# Designing a minibinder for a Chloroflexota nucleotidyltransferase

The target is a nucleotidyltransferase from Chloroflexota.

Target sequence: MDADISIPKAQITKFCRSNHITRLALLGDTVPDYYPGETRVKVFVEFDPEHIPGLAFFRMQRELGEILGHSVDLHSPGGMRSSFWPQALAEAEEIYAA

Starting binder: SPDEEREILAEEALEKILSSALKEGLIDEDRKNKIKNIFMADDPDTDELSKKDIKILISVSEKAIEKEKDPRKKVVLRIIKFIFFFLLLAKQ

Predicted structure:
Amino acid sequence: MDADISIPKAQITKFCRSNHITRLALLGDTVPDYYPGETRVKVFVEFDPEHIPGLAFFRMQRELGEILGHSVDLHSPGGMRSSFWPQALAEAEEIYAA
Amino acid sequence: SPDEEREILAEEALEKILSSALKEGLIDEDRKNKIKNIFMADDPDTDELSKKDIKILISVSEKAIEKEKDPRKKVVLRIIKFIFFFLLLAKQ
Repeated sequence: MDADISIPKAQITKFCRSNHITRLALLGDTVPDYYPGETRVKVFVEFDPEHIPGLAFFRMQRELGEILGHSVDLHSPGGMRSSFWPQALAEAEEIYAA
Repeated sequence: SPDEEREILAEEALEKILSSALKEGLIDEDRKNKIKNIFMADDPDTDELSKKDIKILISVSEKAIEKEKDPRKKVVLRIIKFIFFFLLLAKQ
């Protein structure tokens, strides 16, 4: 199955501002999938520390998938060892930065 | 949709974590309800969460992750633990 992903930058900008996201980047294939047997677009986000989401994180994952036209695995830096992110982000494509 | 299912699973996972903390005597019922309302809000008022609360939630979520056999629920529990850990870091 061929996944066609276009990057609608205006929609991404509005999404980030609405959700207090300060950085958004597409991660490479070296980042593991959340769900076994599924291939998803892996997206890294940083949040404004004054606006850390609760369960809205899962709504953001769904909404970003609707914007991108492909299911999304949303990642944020708080859940991994600090040494993981420099390598993953070196390969990432930054789409938005506040 | 699969992503709507994930949102439902996330609410269930939070309830499981909070119910486990209640059963272990780490929080009482009023505290459970307050924490639940904070995490269900679109822009939570996290000033009402202490570092102690967040550490309890992380510890209970780790136990829940270990016991969970369904990989879809396990992933949701891990993401919720990430959120707790990120909140703990933000409260330095």

Every structure and outcome here comes from computed predictions of the complex, not from measurement.

## The rim around the target's R59 and R62, and the binder's tail

Q: The binder's D3 (helix 1) pairs with target R40 and touches R62, F39 (helix 2) has a backbone hydrogen bond to target L55, and loop residue D42 pairs with target R59. What happens to binding with D3Y, F39H and D42P?

A: Predicted binding is roughly unchanged, so the starting design remains the parent, the best so far, on which each round builds. Y3 lies along target R62, E66 and H70, H39 keeps the backbone bond, and P42 grazes target A56. The tyrosine's packing may offset the lost salt bridges.

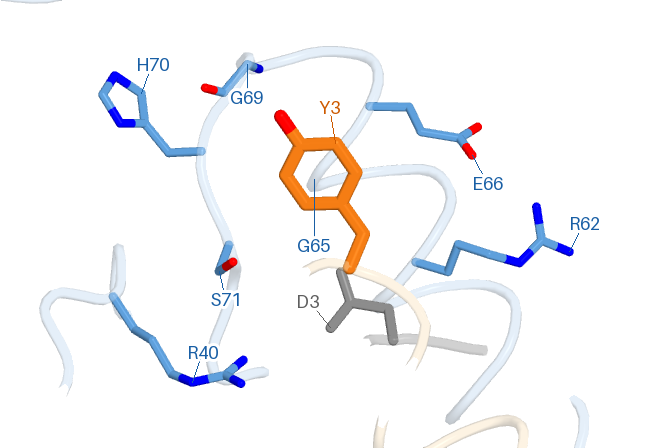
D3Y, with the old side chain gray, the new one orange, and target residues including R40, R62 and H70 blue. These views use one predicted model apiece and draw its polar contacts as dashes; the description keeps to bonds found in a majority of the models.

Q: How should F39E, at that same backbone link to target L55, rank against the parent?

A: Level in the prediction, and it is not kept. The bond survives, probably because it needs no particular side chain.

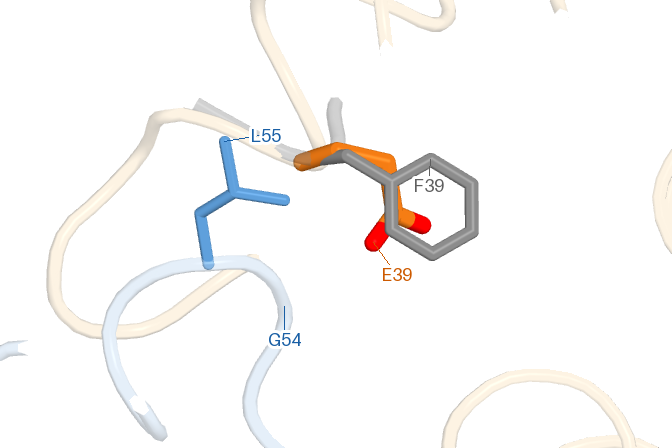
F39E beside target G54 and L55.

Q: The binder's L89, late in helix 4, has no lasting target contact. Is L89F tolerated without loss of affinity?

A: Yes, with predicted affinity unchanged, and the parent stays. The ring finds no steady partner either.

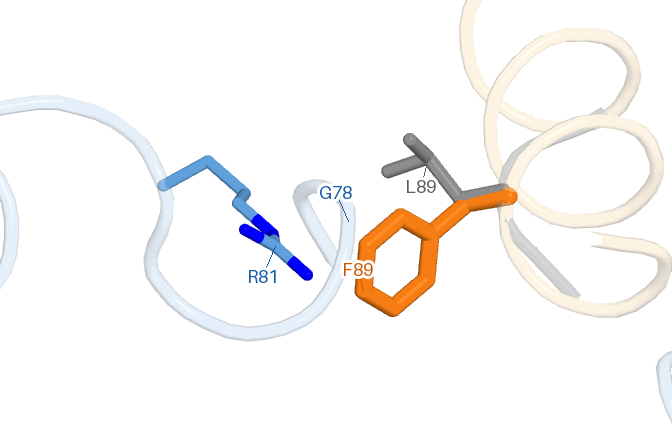
L89F with target G78 and R81.

## The face around the target's Y35 and F58

Q: The binder's R6 (helix 1) hydrogen-bonds to target Y35 and Q61 and pairs with D73. M40 (helix 2) grazes target L55, and loop residue D43 hydrogen-bonds to target H51. What happens with R6F, M40W and D43Y?

A: Modelled binding hardly moves, and none is kept. F6 retains only target Y35, W40 leans on target L55, and Y43 bonds to the target's N19 backbone while touching H20, H51, P53 and M60. Added packing may compensate for the arginine's lost polar bonds.

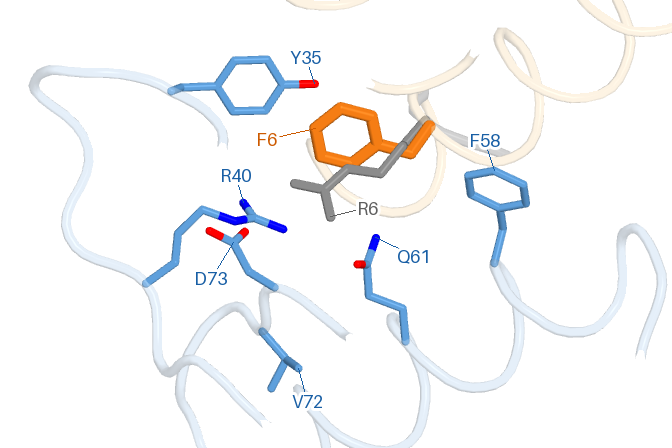
R6F among target Y35, R40, Q61 and D73.

Q: The binder's D3 pairs with target R40, E7 (helix 1) pairs with target R62 and touches F58 and R59, and I83 (helix 4) rests on target G54 and F57. How should D3E, E7Y and I83F together rank?

A: Far below the parent in predicted binding, so they are dropped. E3 and Y7 still touch the target but form no salt bridges, while F83 reaches target F47, I52 and P53. Lost charge pairing or crowding by the rings could be responsible; this round cannot separate them.

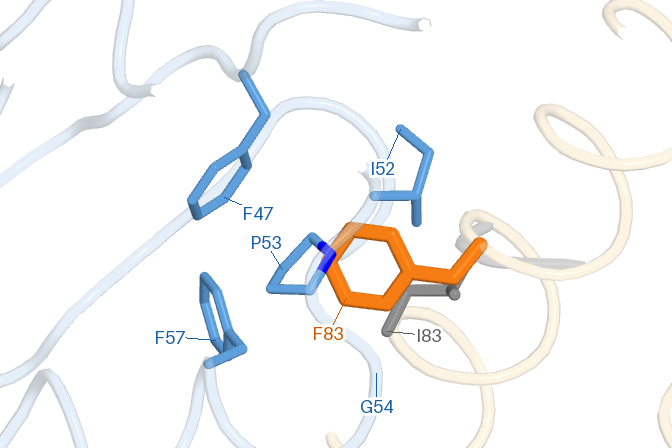
I83F near target F47, I52 and F57, with the old binder laid onto the new pose.

Q: The binder's A10 (helix 1) sits against target F58. Is A10V tolerated without loss of affinity?

A: No, predicted affinity falls sharply, and alanine stays. V10 touches target L55 as well as F58, but R6 loses its bonds to target Q61 and D73, and E7 leaves target R59. The branched side chain probably needs more room than exists here and displaces helix 1.

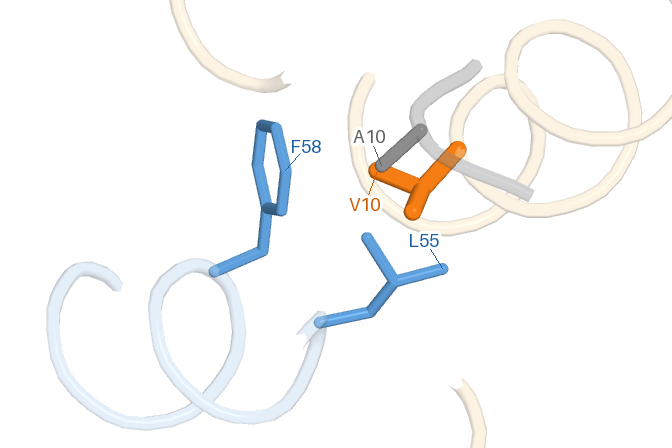
A10V against target L55 and F58.

## Helix 4 and the neighboring contacts

Q: The binder's P71, early in helix 4, has no steady partner. What happens with P71R?

A: Nothing much is predicted, and the parent stands. R71 only brushes target P36, apparently too lightly to matter.

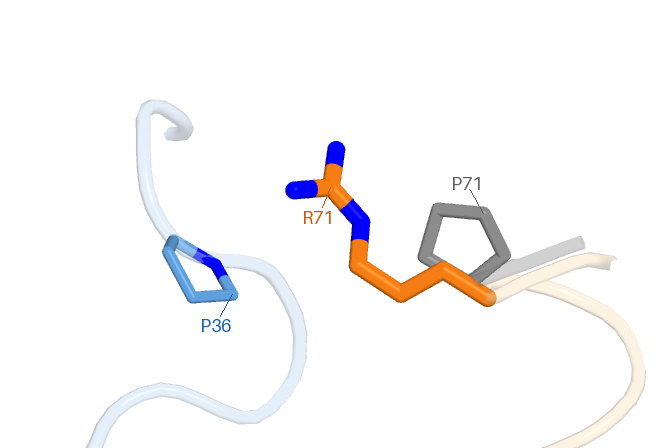
P71R near target P36.

Q: The binder's F85 (helix 4) just reaches target G78. How should F85N rank?

A: Alongside the parent in modelled binding, so it is not adopted. N85 settles against target G78, and binder P71 replaces R6 and R72 in packing against target Y35. These shifts may cancel out.

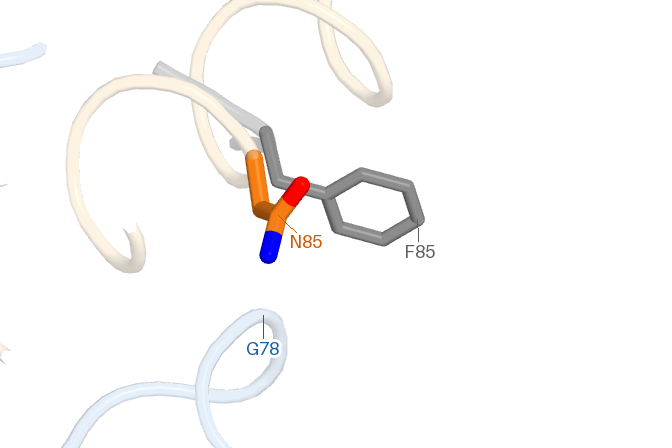
F85N beside target G78.

Q: The binder's I80 (helix 4) touches target L55 and F58. Is I80V tolerated?

A: Yes, expected affinity holds, though the parent stays. The shorter valine gives up target L55 but keeps F58, which may be enough. Binder R6 also loses its hydrogen bond to target Q61, at no evident cost.

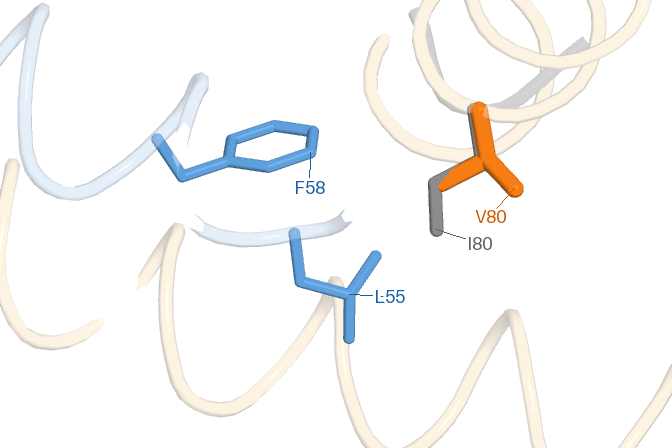
I80V with target L55 and F58.

Q: In the binder's helix 4, V76 meets target F58, F85 skims target G78, and L87 rests on target I52. What happens with V76F, F85L and L87Q?

A: Predicted binding gets weaker, and the swaps are discarded. F76 adds target Y35, L85 has no steady contact, and Q87 hydrogen-bonds to the target's I52 backbone. Helix 1 loses the same contacts as with A10V, which suggests crowding near target F58, although no swap is isolated.

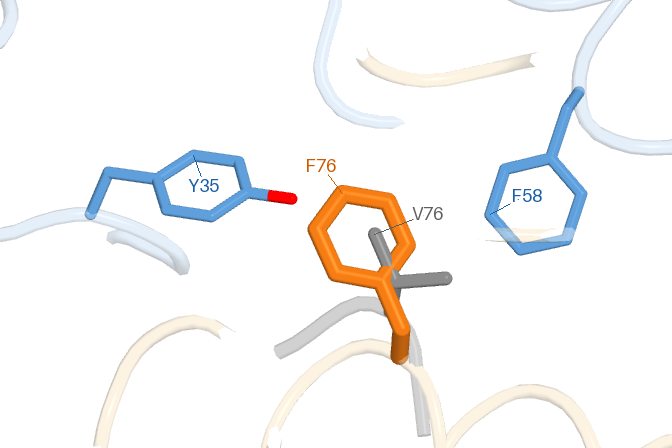
V76F with target Y35 and F58.

Q: The binder's A10 touches target F58, D42 pairs with target R59, and F82 (helix 4) lies on target G79. How should A10W, D42Q and F82T together rank?

A: Far below the parent in the prediction, so none carries forward. W10 spreads over target G54, L55 and F58, Q42 trades the salt bridge for backbone bonds to target G54 through A56, and T82 meets target S76. E7 loses packing against target R59 and R62. Given A10V, bulk at position 10 is a likely contributor.

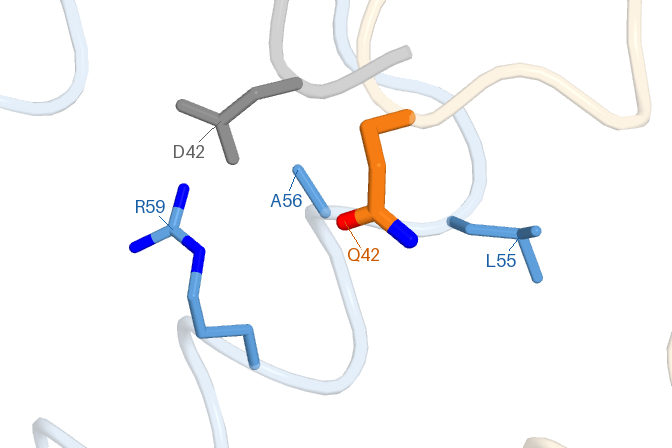
D42Q near target L55, A56 and R59.

Q: The binder's A90, near the end of helix 4, lightly touches target P49 and I52. Is A90S tolerated?

A: Yes, computed affinity is about the same, and the parent remains. Serine makes the same glancing contacts, and its hydroxyl seems to add nothing.

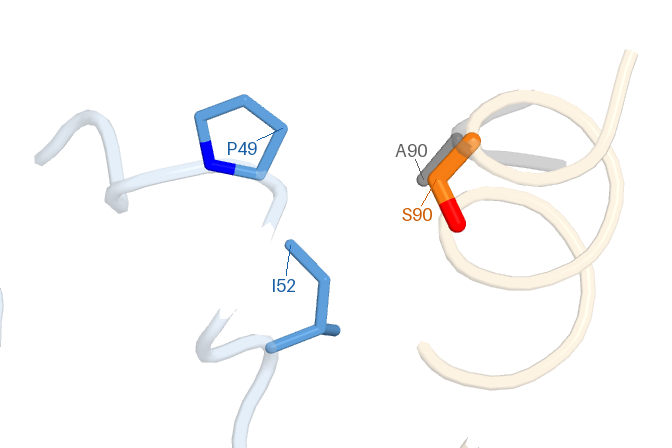
A90S near target P49 and I52.

Q: The binder's D42 pairs with target R59, I80 touches target L55 and F58, and I83 touches target G54 and F57. What happens with D42L, I80W and I83L?

A: Binding is predicted to stay similar, so the parent is retained. L42 forfeits the salt bridge, W80 extends to target G54, and L83 keeps only target F57. Position 80 appears to have room for a large ring, at least in this combination.

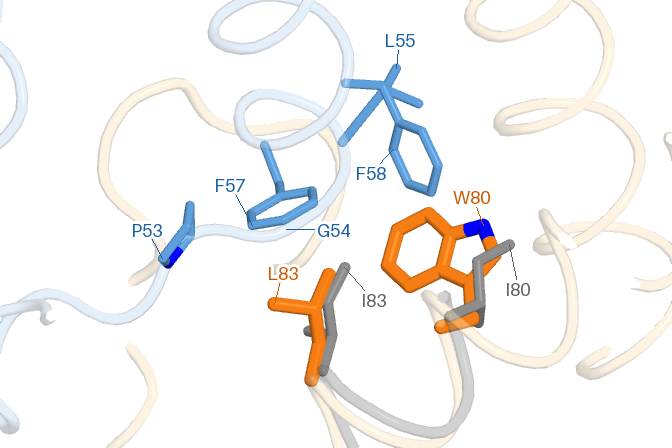
I83L and I80W among target G54, L55, F57 and F58.

## The target's G78 region and the flanking surfaces

Q: The binder's E4 (helix 1) grazes target R62, F39 has its backbone bond to target L55, and F82 lies on target G79. How should E4K, F39L and F82H together rank?

A: Above the parent in predicted binding, and this becomes the new parent. K4 still grazes target R62, L39 keeps the backbone bond, and H82 only brushes target G78. The contacts do not explain the gain, and no single swap can take the credit.

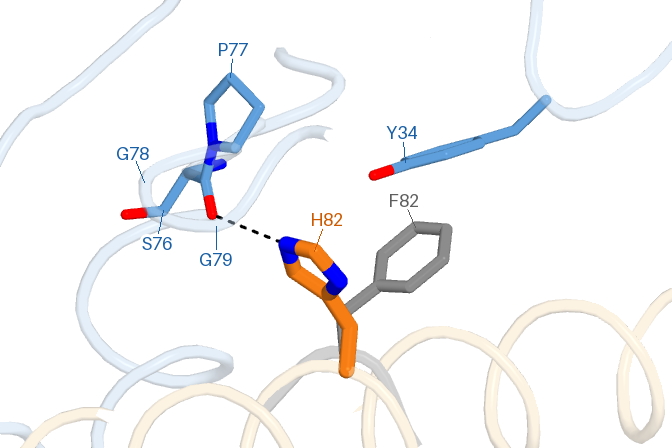
F82H with target Y34 and S76 through G79.

Q: In this parent, the binder's F85 leans on target R81. Is F85R tolerated without loss of affinity?

A: Yes, and predicted affinity even improves, so R85 joins the parent. It lies against target G78 and hydrogen-bonds to its backbone, while binder H82 also settles onto G78. Arginine's long reach probably supplies a bond that phenylalanine and leucine cannot make and the shorter asparagine does not.

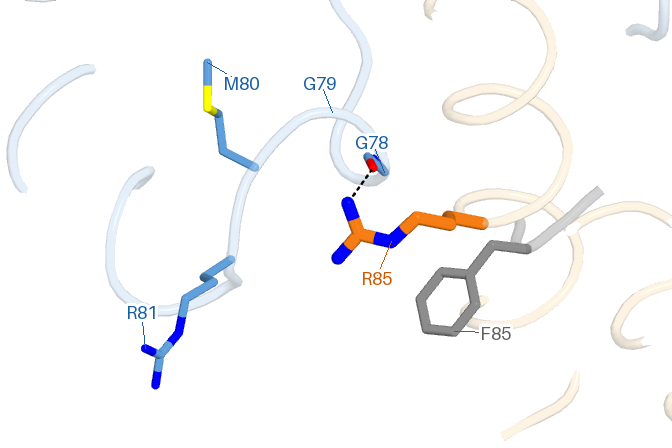
F85R beside target G78, G79, M80 and R81.

Q: The binder's I83 still rests on target G54 and F57. What happens with I83V?

A: Modelled binding is roughly unchanged, and isoleucine stays. Valine holds the same partners, so a smaller branched side chain seems sufficient.

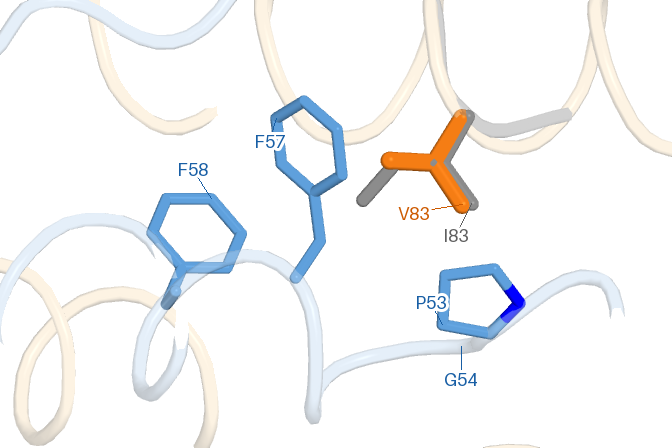
I83V against target G54 and F57.

Q: The binder's D43 hydrogen-bonds to target H51, I79 (helix 4) nestles among target Y34, F57 and F58, and I83 meets target G54 and F57. How should D43Q, I79D and I83L together rank?

A: Below the parent in the prediction, and they are left behind. Q43 loses the hydrogen bond, D79 loses target Y34, and L83 loses target G54. Burying a carboxylate among aromatic rings is a plausible cost, though the other swaps may contribute.

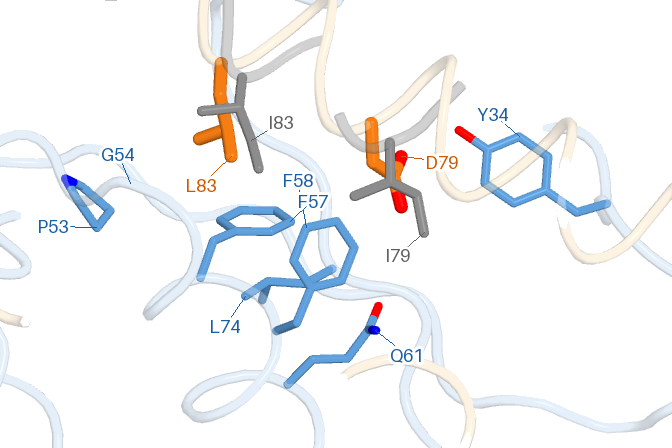
I79D and I83L among target Y34, G54, F57 and F58.

Q: The binder's D3 forms a salt bridge with target R40 and touches R62. Is D3F tolerated?

A: Yes, with expected affinity unchanged, and the parent stands. Like the earlier tyrosine, F3 lies along target R62, G65, E66, H70 and S71, apparently an even trade of charge pairing for packing.

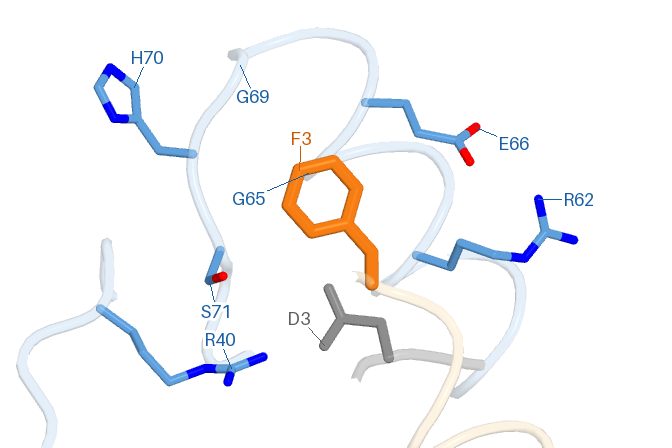
D3F near target R40, R62, E66 and H70.

Q: The binder's F86 (helix 4) sits among target F47, I52, S76 and P77. What happens with F86Y?

A: Predicted binding improves, and the swap is kept. Y86 preserves those contacts and adds a hydrogen bond to the target's F47 backbone. The gain likely comes from giving a well-seated ring a hydroxyl with a partner in reach.

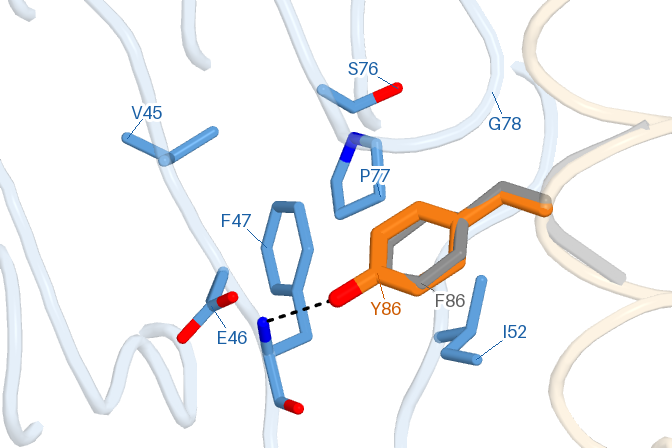
F86Y among target F47, I52, S76 and P77.

## The whole interface

The best design carries E4K, F39L, F82H, F85R and F86Y. It ranks far above the start in predicted binding, and its interface is modelled with confidence.

Final binder: SPDKEREILAEEALEKILSSALKEGLIDEDRKNKIKNILMADDPDTDELSKKDIKILISVSEKAIEKEKDPRKKVVLRIIKHIFRYLLLAKQ

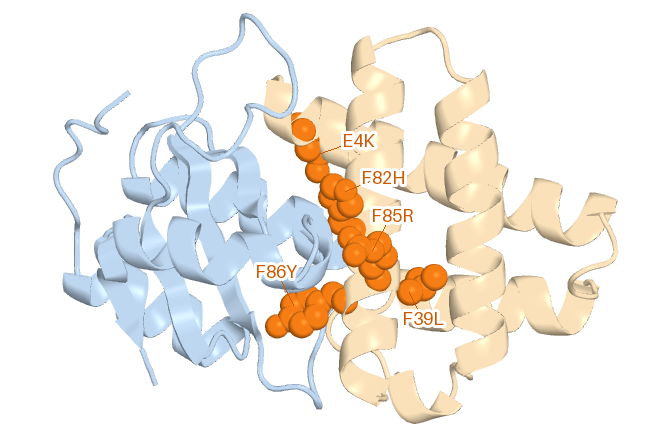
The final complex, with the target pale blue, the binder pale orange, and side chains that differ from the start as orange spheres.

The predictions favor a nonpolar binder face over the target's L55, F57 and F58, built from A10, L14, V76, I79, I80 and I83. Position 10 does best as a small alanine, whereas 80 and 83 each accept valine in place of isoleucine. Further along helix 4, they favor side chains that hydrogen-bond to the target's backbone: arginine at 85 for target G78, and tyrosine at 86 for target F47.

At the rim, binder D3, R6, E7 and D42 form salt bridges, though designs without those at 3, 6 or 42 can hold level. Position 39 binds through its backbone and accepts varied side chains. The clearest thing to avoid is extra bulk at 10. Combined swaps also argue, less firmly, against a charge at 79 and aromatic rings at 7, 76 or 83.